The target is the ribosome assembly RNA-binding protein YhbY from a Pseudomonadota bacterium.

Target sequence: MAKKLKLSSKDKAYLKGLGHHIKAFLQIGKDGISEAFINNLEAELEHHELIKIKILDNAPGDKKSFSTPIEKAVNCSVVGLIGKTLLLYKPFKEEPQIKLPRSASGAKKIRQTQ

Starting antibody Fv, with heavy (HC) and light (LC) chains each numbered sequentially: VH: QVQLQESGPGLVAPSQSLSITCTVSGFSLTTSFVNWVRQPPGKGLEWLGMITNGGYTEYNSALKSRLSISKDNSKSQVFLKMNSLHTDDTARYYCARGFLVRMHYWGQGTTVTVSS VL: DIVLTQSPASLSASVGETVTITCRASGNVSPFLAWYQQKQGKSPQLLVYYAKNLADGVPSRFSGSGSGTQYSLKINSLQPDDFGSYYCQHDYYLLTFGGGTKLEIK

Computed backbone of the complex, before any changes:
Amino acid sequence: MAKKLKLSSKDKAYLKGLGHHIKAFLQIGKDGISEAFINNLEAELEHHELIKIKILDNAPGDKKSFSTPIEKAVNCSVVGLIGKTLLLYKPFKEEPQIKLPRSASGAKKIRQTQ
Amino acid sequence: QVQLQESGPGLVAPSQSLSITCTVSGFSLTTSFVNWVRQPPGKGLEWLGMITNGGYTEYNSALKSRLSISKDNSKSQVFLKMNSLHTDDTARYYCARGFLVRMHYWGQGTTVTVSS
Amino acid sequence: DIVLTQSPASLSASVGETVTITCRASGNVSPFLAWYQQKQGKSPQLLVYYAKNLADGVPSRFSGSGSGTQYSLKINSLQPDDFGSYYCQHDYYLLTFGGGTKLEIK
């Protein structure tokens, strides 16, 4: 049973700053969000807590349409859409490398509420 | 040669529980999404829920309190359980592989009749 | 919840005619709309995904169109094998099917 991490606007701004120079690892093209794309995304998230996805011009539909399906399929958070690039965050379950602004003094209570 | 095959009880009494097994071959449940869909006799298709490659589930909101979907990746089996059966749960039950408007592979379905 | 309304509920047409079946969504589902064909006694078969893309093995006389809340399936030059039921489906929030359209060949 996994619950989705909920990010504050402060967390998102911090993660966007960290992600400014990250190269895109994956692309959404004409096939959209397939099972194969989701499997590749999950494999990349095993090695990177913060990744970028480039939305190509031949992708189906509007660039804003892809965030919800990704979050439904993968236990990650879409931090934002910057131009045609999605920024995704998933902390490692053990020993997260990225420290969110509140991680040093207070755990995020969203994970502990029902 | 992707295949899905449903196996269910055929006849079940009202108020009892329904258990259906979807046995898959030609693909792995660790990399694929499986949906459950039913069709009452002479009526349209109704989505019941799905289980992701990672084991997360979503359910039809009207039926959520009665439904449970699980799987055993090593046995290549997906399970549907529905509690508190009514006669209007009589339908053909399908499992289908796919994600996001792309349910390309379907089982043949299994008919379940809820009757006393 | 987004509701899909298909029209017509049934129609009859002759071999060689062109027909159009419509699907209206109560909210924007673009591009996440699919079309399925179900022949009597058989499982559904995917025809169109992402509103406009033909599934593998589907003849080019089938075409999907639309965006936002309005979608259509067009079948050019009807063949005897095309009779059956047709369903639209979205997957924007929760997956839902339309009520179906029964196509009868005269």
């Amino acid at each position: 049973m996994a619950k989705k991490l909920k990010l504050s606007s402060k967390d998102k701004a911090y993660l966007k700053g960290l992600g400014h120079h990250i190269k895109a690892f994956l692309q959404i093209g004409k096939d959209g969000i397939s099972e194969a794309f989701i499997n590749n995304l999950e494999a990349e998230l095993e090695h990177h807590e913060l990744i970028k996805i480039k939305i190509l011009d031949n992708a189906p539909g509007d660039k804003k349409s892809f965030s919800t399906p990704i979050e439904k399929a993968v236990n990650c958070s879409v931090v934002g859409l910057i131009g045609k690039t999605l920024l995704l965050y998933k902390p490692f379950k053990e020993e997260p490398q990225i420290k969110l602004p509140r991680s040093a003094s207070g755990a995020k209570k969203i994970r502990q509420t029902q | 040669q992707v295949q899905l095959q449903e196996s269910g009880p055929g006849l079940v009494a009202p108020s009892q529980s329904l258990s259906i097994t979807c046995t898959v071959s030609g693909f792995s449940l660790t990399t694929s999404f499986v949906n459950w869909v039913r069709q009452p006799p002479g009526k349209g298709l109704e989505w019941l829920g799905m289980i992701t490659n990672g084991g997360y589930t979503e359910y039809n909101s009207a039926l959520k309190s009665r439904l449970s979907i699980s799987k055993d990746n090593s046995k290549s089996q997906v399970f549907l359980k529905m509690n508190s059966l009514h006669t209007d749960d009589t339908a053909r039950y399908y499992c289908a592989r796919g994600f996001l408007v792309r349910m390309h592979y379907w089982g043949q379905g299994t008919t379940v009749t809820v009757s006393s | 919840d987004i509701v899909l309304t298909q029209s017509p509920a049934s129609l009859s047409a002759s071999v060689g005619e062109t027909v159009t079946i419509t699907c209206r969504a109560s909210g924007n589902v673009s591009p996440f709309l699919a079309w399925y064909q179900q022949k009597q006694g058989k499982s559904p078969q995917l025809l169109v995904y992402y509103a406009k893309n033909l599934a593998d093995g589907v003849p080019s006389r089938f075409s999907g169109s639309g965006s936002g809340t309005q979608y259509s399936l067009k079948i050019n030059s009807l063949q005897p094998d095309d009779f059956g039921s047709y369903y639209c489906q979205h997957d924007y929030y929760l997956l839902t099917f339309g009520g179906g359209t029964k196509l009868e060949i005269k």

All structures and outcomes described here are predictions from a structural model, unverified by experiment.

## Round 1: Both CDR3 loops and CDR-L1

The substitutions are HC Gly98Asp/Leu100Glu and LC Ser30Ile/Tyr92Gly. HC Leu100 rests against target Ile33 and Pro69. The others only graze the target: HC Gly98 at Glu35, LC Ser30 at Ser65, and LC Tyr92 at Thr68 and Lys72.

Predicted affinity falls far below that of the starting design, which is kept. The variant cannot be placed reliably on the target. Plausibly, one new carboxylate repels target Glu35 while the other intrudes on a nonpolar patch.

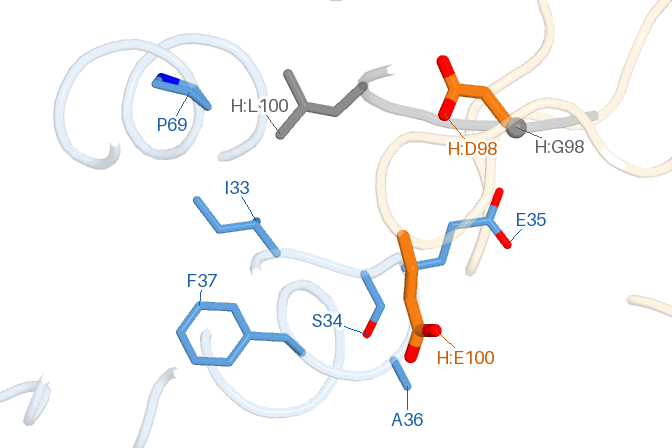
HC Gly98Asp/Leu100Glu overlaid on the earlier pose near target Ile33, Glu35 and Pro69, with old side chains gray, new ones orange and target residues blue. Here and below, any dashes link polar atoms that lie close in one sampled model; some don't hold up in repeat predictions, and the text doesn't count them.

## Round 2: The start of CDR-H3

Next comes HC Arg97Tyr/Gly98Lys. HC Arg97 forms a salt bridge with target Glu35, which HC Gly98 just brushes.

The computed effect on binding is strongly unfavorable, and no dependable pose emerges. Tyrosine cannot replace the charge pair, and a neighboring lysine apparently does not compensate, perhaps because the loop needs glycine's small size or flexibility.

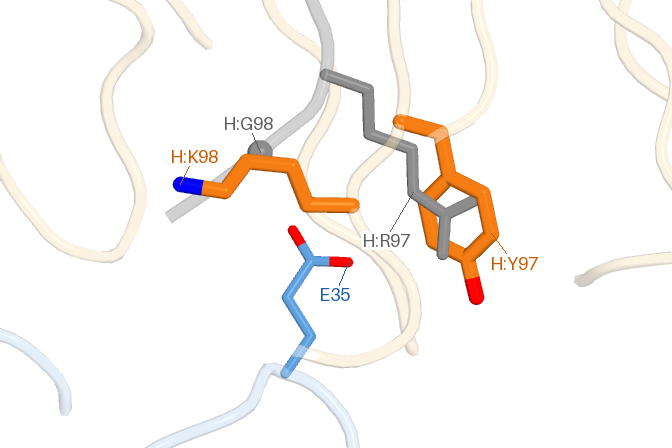
HC Arg97Tyr/Gly98Lys beside target Glu35.

## Round 3: HC 102 and LC 50

HC Arg102Lys is paired with LC Tyr50Phe. HC Arg102 hardly reaches target Asp31. LC Tyr50 lies against target Gly32 and Pro60 and hydrogen-bonds to the Ile33 backbone.

One would expect this variant to bind more weakly than the best design so far. HC Lys102 makes no lasting contact. LC Phe50 covers target Asp31, Gly32 and Pro60 but lacks the hydrogen bond. The missing hydroxyl is the likelier cause, though neither substitution is tested alone.

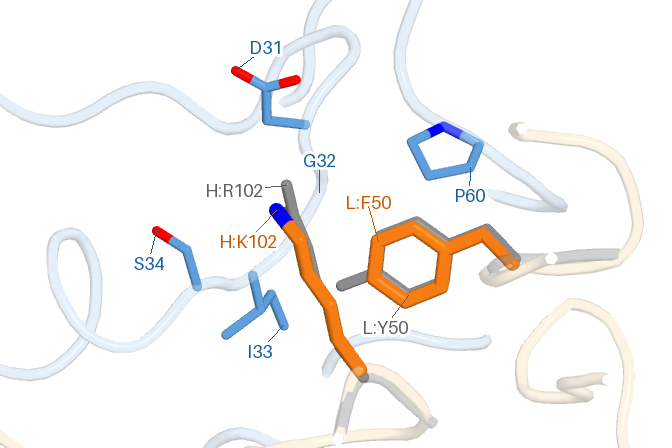
HC Arg102Lys and LC Tyr50Phe with target Asp31, Gly32, Ile33 and Pro60.

## Round 4: Tyrosines in CDR-H3

HC Arg97Tyr/Phe99Tyr replaces the salt-bridge partner of target Glu35 and a ring that sits against target Ile33, Ile38 and Ala73.

Modelled affinity worsens sharply. HC Tyr97 still touches target Glu35, without pairing charges. HC Tyr99 gains hydrogen bonds to target Glu35 and Pro69 but leaves both isoleucines. New polar contacts seem a poor exchange for a salt bridge and hydrophobic packing.

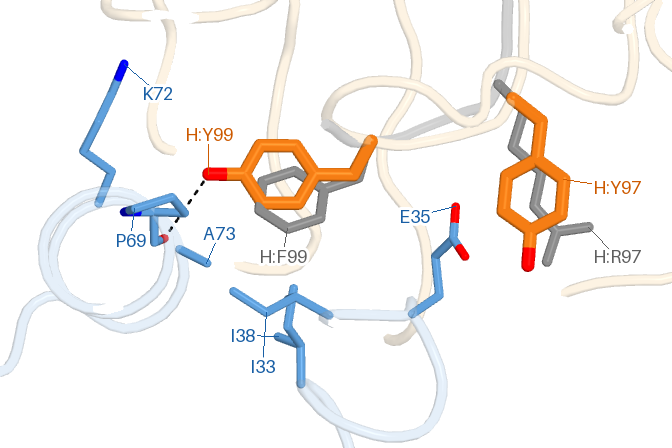
HC Arg97Tyr/Phe99Tyr among target Ile33, Glu35, Ile38, Pro69 and Ala73.

## Round 5: Four polar contacts

This round combines HC Glu58Leu/Arg97Gly with LC Tyr50Phe/Tyr93Asp. HC Glu58 and Arg97 form salt bridges with target Lys72 and Glu35, respectively. LC Tyr50 hydrogen-bonds to target Ile33, and the LC Tyr93 backbone to target Lys72.

The predicted effect on binding is very unfavorable, and the binding geometry is uncertain. Removing two salt bridges and a bonding hydroxyl together probably leaves too little to orient the antibody.

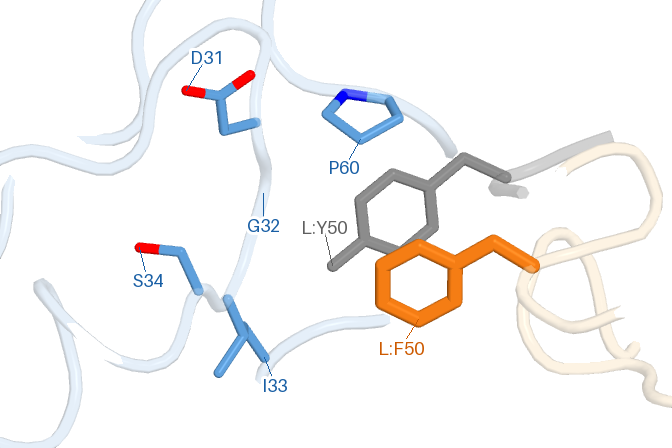
LC Tyr50Phe near target Gly32, Ile33 and Pro60.

## Round 6: CDR-H1 and two LC loops

The substitutions are HC Ser32Gly/Phe33Trp and LC Tyr50Glu/Asp91Gln. HC Ser32 skims target Glu35, while HC Phe33 hydrogen-bonds to it through the backbone and nestles against target Glu35, Ile38 and Ala73. LC Tyr50 contacts target Gly32, Ile33 and Pro60, and LC Asp91 pairs with target Lys72.

Far weaker binding is expected, and the model settles on no clear pose. Tryptophan may be too bulky, and LC Glu50 would bring negative charge near target Asp31.

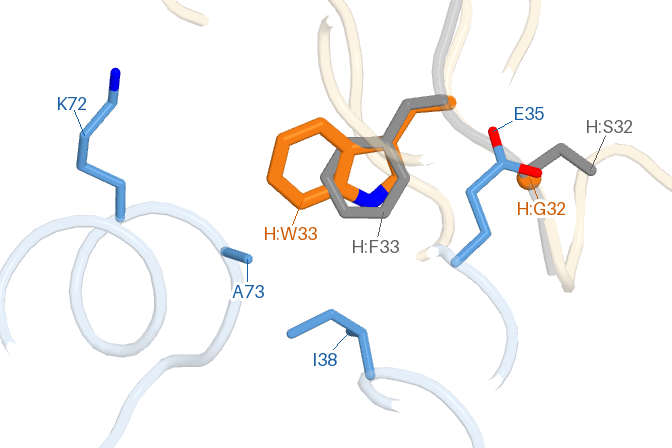
HC Ser32Gly/Phe33Trp overlaid on the earlier pose, with target Glu35, Ile38 and Ala73.

## Round 7: Two HC aromatics

HC Phe33Val/Tyr56Asp replaces two rings, the first lying on target Glu35, Ile38 and Ala73, the second on target Ala2 and Asn75.

Predicted affinity drops steeply. HC Val33 keeps the backbone hydrogen bond but loses the packing, HC Asp56 scarcely reaches the target, and HC Asn53 loses its bond to target Glu42. The shorter side chains probably leave the interface underfilled.

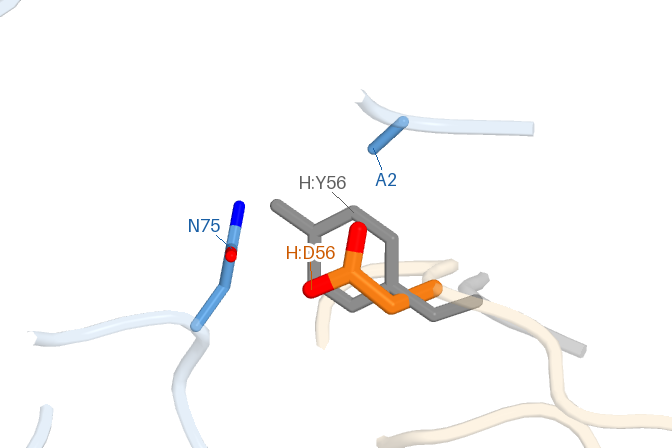
HC Tyr56Asp with target Ala2 and Asn75.

## Round 8: HC 33 and 100

HC Phe33Leu/Leu100Tyr shrinks the side chain against target Ile38 and Ala73 and enlarges the one against target Ile33 and Pro69.

The modelled effect on binding is severely unfavorable. Without a trustworthy pose the cause is unclear, but these nonpolar sites may need a particular shape as well as hydrophobicity.

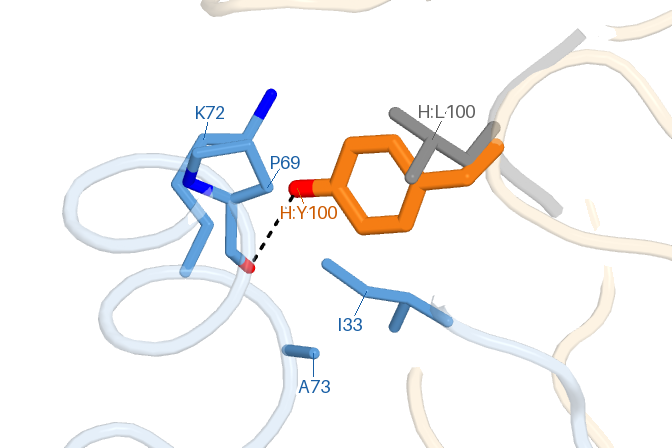
HC Leu100Tyr near target Ile33, Pro69, Lys72 and Ala73.

## Round 9: Both CDR2 loops and HC 98

Here HC Asn53Ala/Tyr56Phe/Gly98Asp joins LC Asn53Asp. HC Asn53 hydrogen-bonds to target Asn39 and Glu42, and HC Tyr56 contacts target Ala2 and Asn75. HC Gly98 and LC Asn53 lightly touch target Glu35 and Lys30, respectively.

Computed affinity is much reduced, with no reliable placement. Lost hydrogen bonds may contribute, as may an aspartate beside target Glu35, a feature shared with round 1.

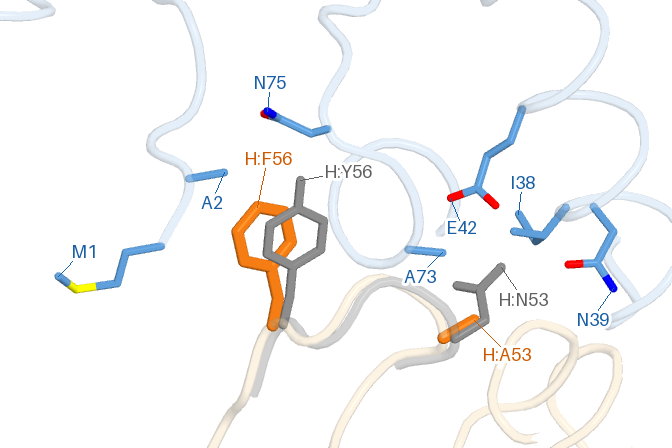
HC Asn53Ala/Tyr56Phe overlaid on the earlier pose, with target Ala2, Asn39, Glu42 and Asn75.

## Round 10: Across CDR-H1 and CDR-H2

This variant carries HC Thr31Gln/Phe33Lys/Asn53Arg/Tyr56Leu. HC Thr31 and Asn53 both hydrogen-bond to target Asn39, the latter also to Glu42. The two rings cover the target patches around Ile38 and Asn75.

The predicted effect on binding is strongly adverse, and the new contacts cannot be assigned. Lysine facing nonpolar target Ile38 and Ala73 is one suspect, since burying an unpaired charge is costly.

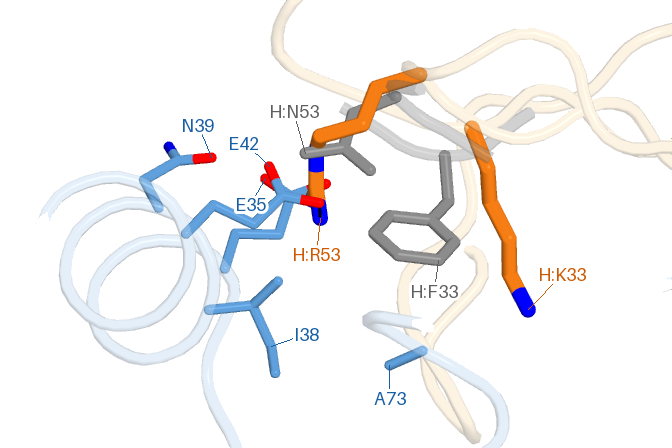
HC Phe33Lys/Asn53Arg with target Glu35, Ile38, Asn39 and Glu42.

## Round 11: LC 50 and 91

LC Tyr50Phe/Asp91Leu changes the residues that hydrogen-bond to the target Ile33 backbone and pair with target Lys72.

One would expect much weaker binding than with the best design so far. LC Phe50 retains only target Pro60, LC Leu91 finds no stable partner, and HC Phe33 stops packing against target Glu35. The drop exceeds that in round 3, suggesting that losing LC Asp91 adds its own cost.

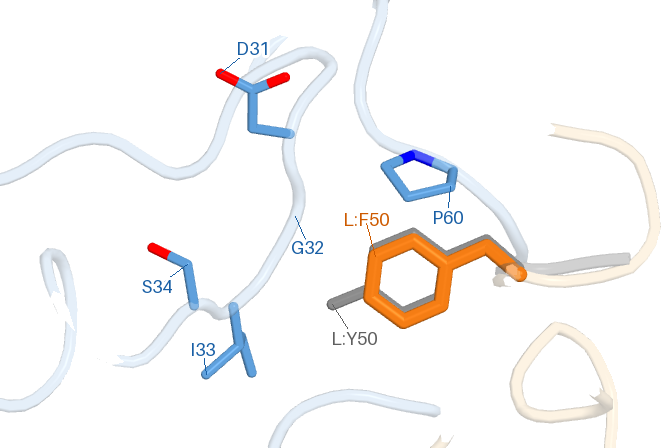
LC Tyr50Phe beside target Gly32, Ile33 and Pro60.

## Round 12: HC 56 and LC 32

HC Tyr56Phe accompanies LC Phe32Asn. The HC tyrosine touches target Ala2 and Asn75, and the LC phenylalanine touches target Ser65 and Pro69.

Predicted affinity is roughly maintained, so the starting design stays. HC Phe56 keeps target Asn75, while LC Asn32 makes only glancing contact. HC Phe99 and Leu100 each lose a target isoleucine, but HC Arg102 gains a salt bridge to target Asp31, which may offset the lost packing.

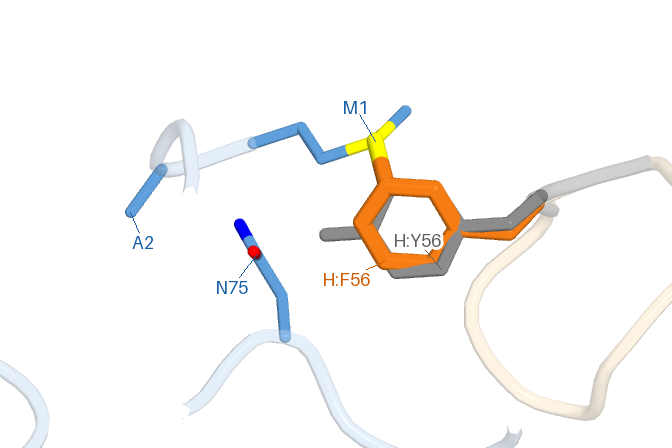
HC Tyr56Phe with target Met1, Ala2 and Asn75.

## Round 13: CDR-L3 and two HC sites

The substitutions are HC Tyr56Trp/Arg102Ile and LC Tyr92Leu/Tyr93Asp. HC Tyr56 lies on target Ala2 and Asn75, and the LC Tyr93 backbone bonds to target Lys72. HC Arg102 and LC Tyr92 make marginal contact.

The computed effect on binding is unfavorable. HC Trp56 shifts to target Met1, HC Ile102 has no steady partner, and the two LC positions keep their contacts. Losing the packing on target Ala2 and Asn75 may explain the decline.

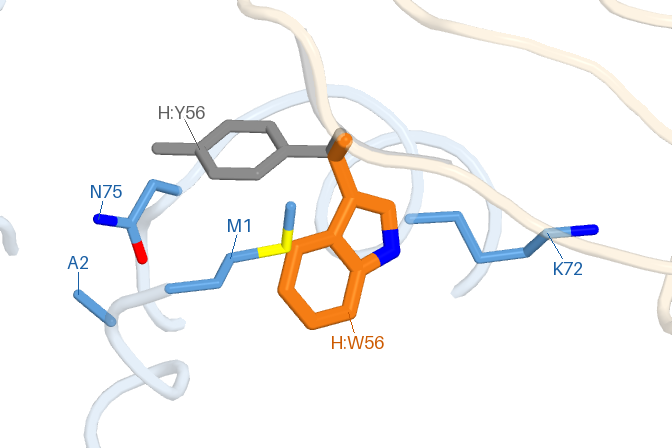
HC Tyr56Trp near target Met1, Ala2, Lys72 and Asn75.

## Round 14: Neighbors in CDR-H2

Next is HC Asn53Thr/Gly54Arg. HC Asn53 hydrogen-bonds to target Asn39 and Glu42, whereas HC Gly54 has no consistent contact.

One would expect this variant to bind more tightly, and it becomes the best design so far. HC Thr53 keeps only the bond to target Glu42. HC Arg54 lies along that glutamate and forms salt bridges with both it and target Glu46. These acids sit about one helical turn apart, within reach of one arginine. That pairing likely helps, although the two substitutions are not separated.

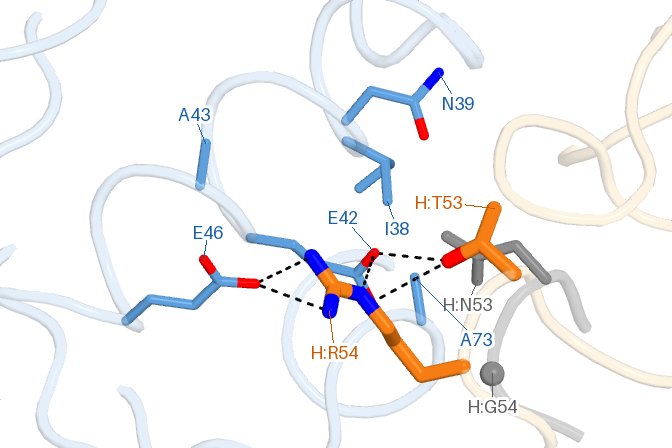
HC Asn53Thr/Gly54Arg with target Asn39, Glu42 and Glu46.

## Round 15: Three HC loops and LC 50

On that background come HC Ser32His/Thr53Asn/Leu100Val and LC Tyr50Leu. HC Ser32 grazes target Glu35, HC Thr53 bonds to target Glu42, and HC Leu100 contacts target Ile33 and Pro69. LC Tyr50 covers target Gly32 and Pro60 and bonds to the Asp31 and Ile33 backbones.

Modelled affinity worsens greatly. HC Asn53 regains target Asn39 and HC His32 meets target Glu35, but the HC Arg97 salt bridge disappears. HC Val100 disengages, and LC Leu50 keeps only target Pro60. These losses probably outweigh the gains.

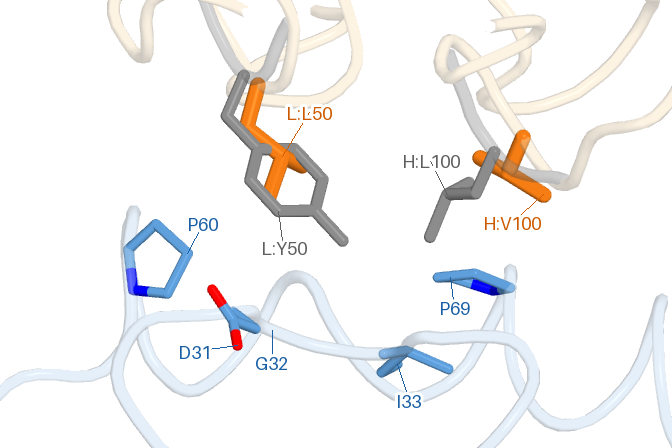
HC Leu100Val and LC Tyr50Leu with target Gly32, Ile33, Pro60 and Pro69.

## Round 16: CDR-L1, CDR-L3 and HC 102

HC Arg102Lys is combined with LC Pro31Ala/Tyr92Leu/Tyr93Asp. LC Pro31 rests on target Pro60 and Gly61, and the LC Tyr93 backbone bonds to target Lys72. HC Arg102 brushes target Asp31 and Ser34, and LC Tyr92 brushes target Ser65 and Thr68.

The predicted effect on binding is favorable, and all four substitutions are carried forward. HC Lys102 and LC Ala31 make little or no contact, LC Leu92 settles against target Ser65, and LC Asp93 keeps the backbone bond. Among other gains, LC Ser30 hydrogen-bonds to the target Asp62 backbone, perhaps because removing proline lets the loop adjust. LC Tyr92Leu/Tyr93Asp also appears in round 13, so that pair does not guarantee a gain.

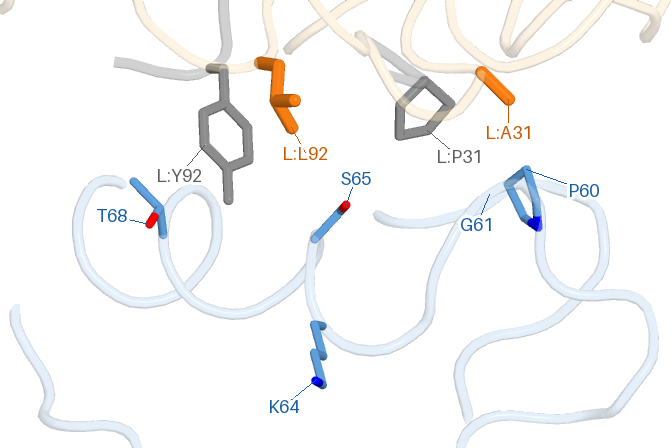
LC Pro31Ala/Tyr92Leu near target Pro60, Gly61, Ser65 and Thr68.

## Round 17: Adjacent LC tyrosines

LC Tyr49Leu/Tyr50Asn replaces two rings. Framework residue LC Tyr49 touches and hydrogen-bonds to target Asp31. LC Tyr50 covers target Asp31, Gly32 and Pro60 and bonds to the Ile33 backbone.

Far weaker binding is expected than with the best design so far. LC Leu49 loses contact, LC Asn50 holds only target Pro60, and the LC Ser30 bond to target Asp62 vanishes. This target loop seems to favor tyrosine's combination of a broad ring and a hydroxyl.

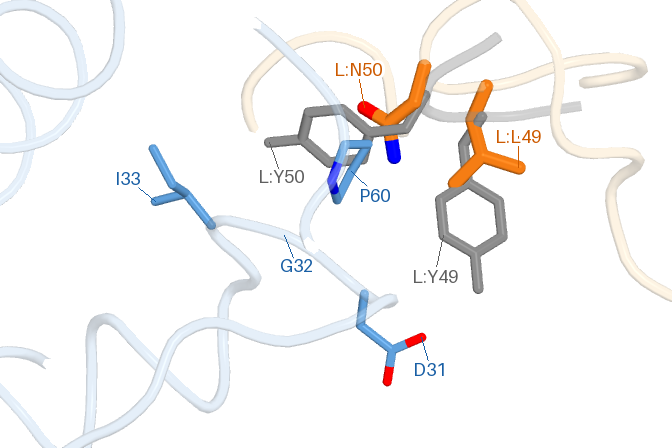
LC Tyr49Leu/Tyr50Asn with target Asp31, Gly32, Ile33 and Pro60.

## The final design and what YhbY favors

The best design overall comes from round 16 and carries HC Asn53Thr/Gly54Arg/Arg102Lys and LC Pro31Ala/Tyr92Leu/Tyr93Asp. It is predicted to bind better than the starting design, with a confidently modelled interface.

Final sequence: VH: QVQLQESGPGLVAPSQSLSITCTVSGFSLTTSFVNWVRQPPGKGLEWLGMITTRGYTEYNSALKSRLSISKDNSKSQVFLKMNSLHTDDTARYYCARGFLVKMHYWGQGTTVTVSS VL: DIVLTQSPASLSASVGETVTITCRASGNVSAFLAWYQQKQGKSPQLLVYYAKNLADGVPSRFSGSGSGTQYSLKINSLQPDDFGSYYCQHDLDLLTFGGGTKLEIK

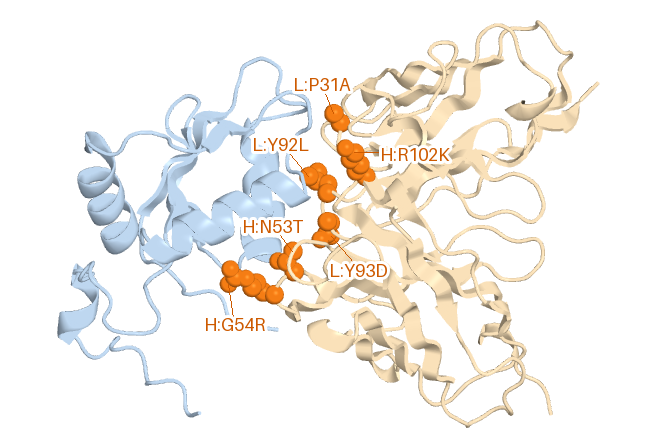
The final complex, with the target pale blue, the binder pale orange and side chains that differ from the start as orange spheres.

The predictions favor a closely fitted hydrophobic center, with HC Phe33, Phe99 and Leu100 covering target Ile33, Ile38, Pro69 and Ala73. Around it, they favor positive charges facing the target's acidic helix: HC Arg97 for target Glu35, and HC Arg54 for target Glu42 and Glu46, beside a small hydrogen-bonding residue at HC 53. Tyrosines at LC 49 and 50 suit the target loop from Asp31 to Ile33, and tyrosine or phenylalanine at HC 56 reaches target Asn75.

There appears to be more freedom at HC 102 and LC 31, 92 and 93. The predictions argue against resizing or charging the hydrophobic center, replacing HC Arg97, putting a charge at HC 98, or removing the LC Tyr50 hydroxyl. Keeping LC Asp91 also looks prudent, although its salt bridge to target Lys72 is not among the final contacts. Because every round changes several residues, each of these preferences remains an inference.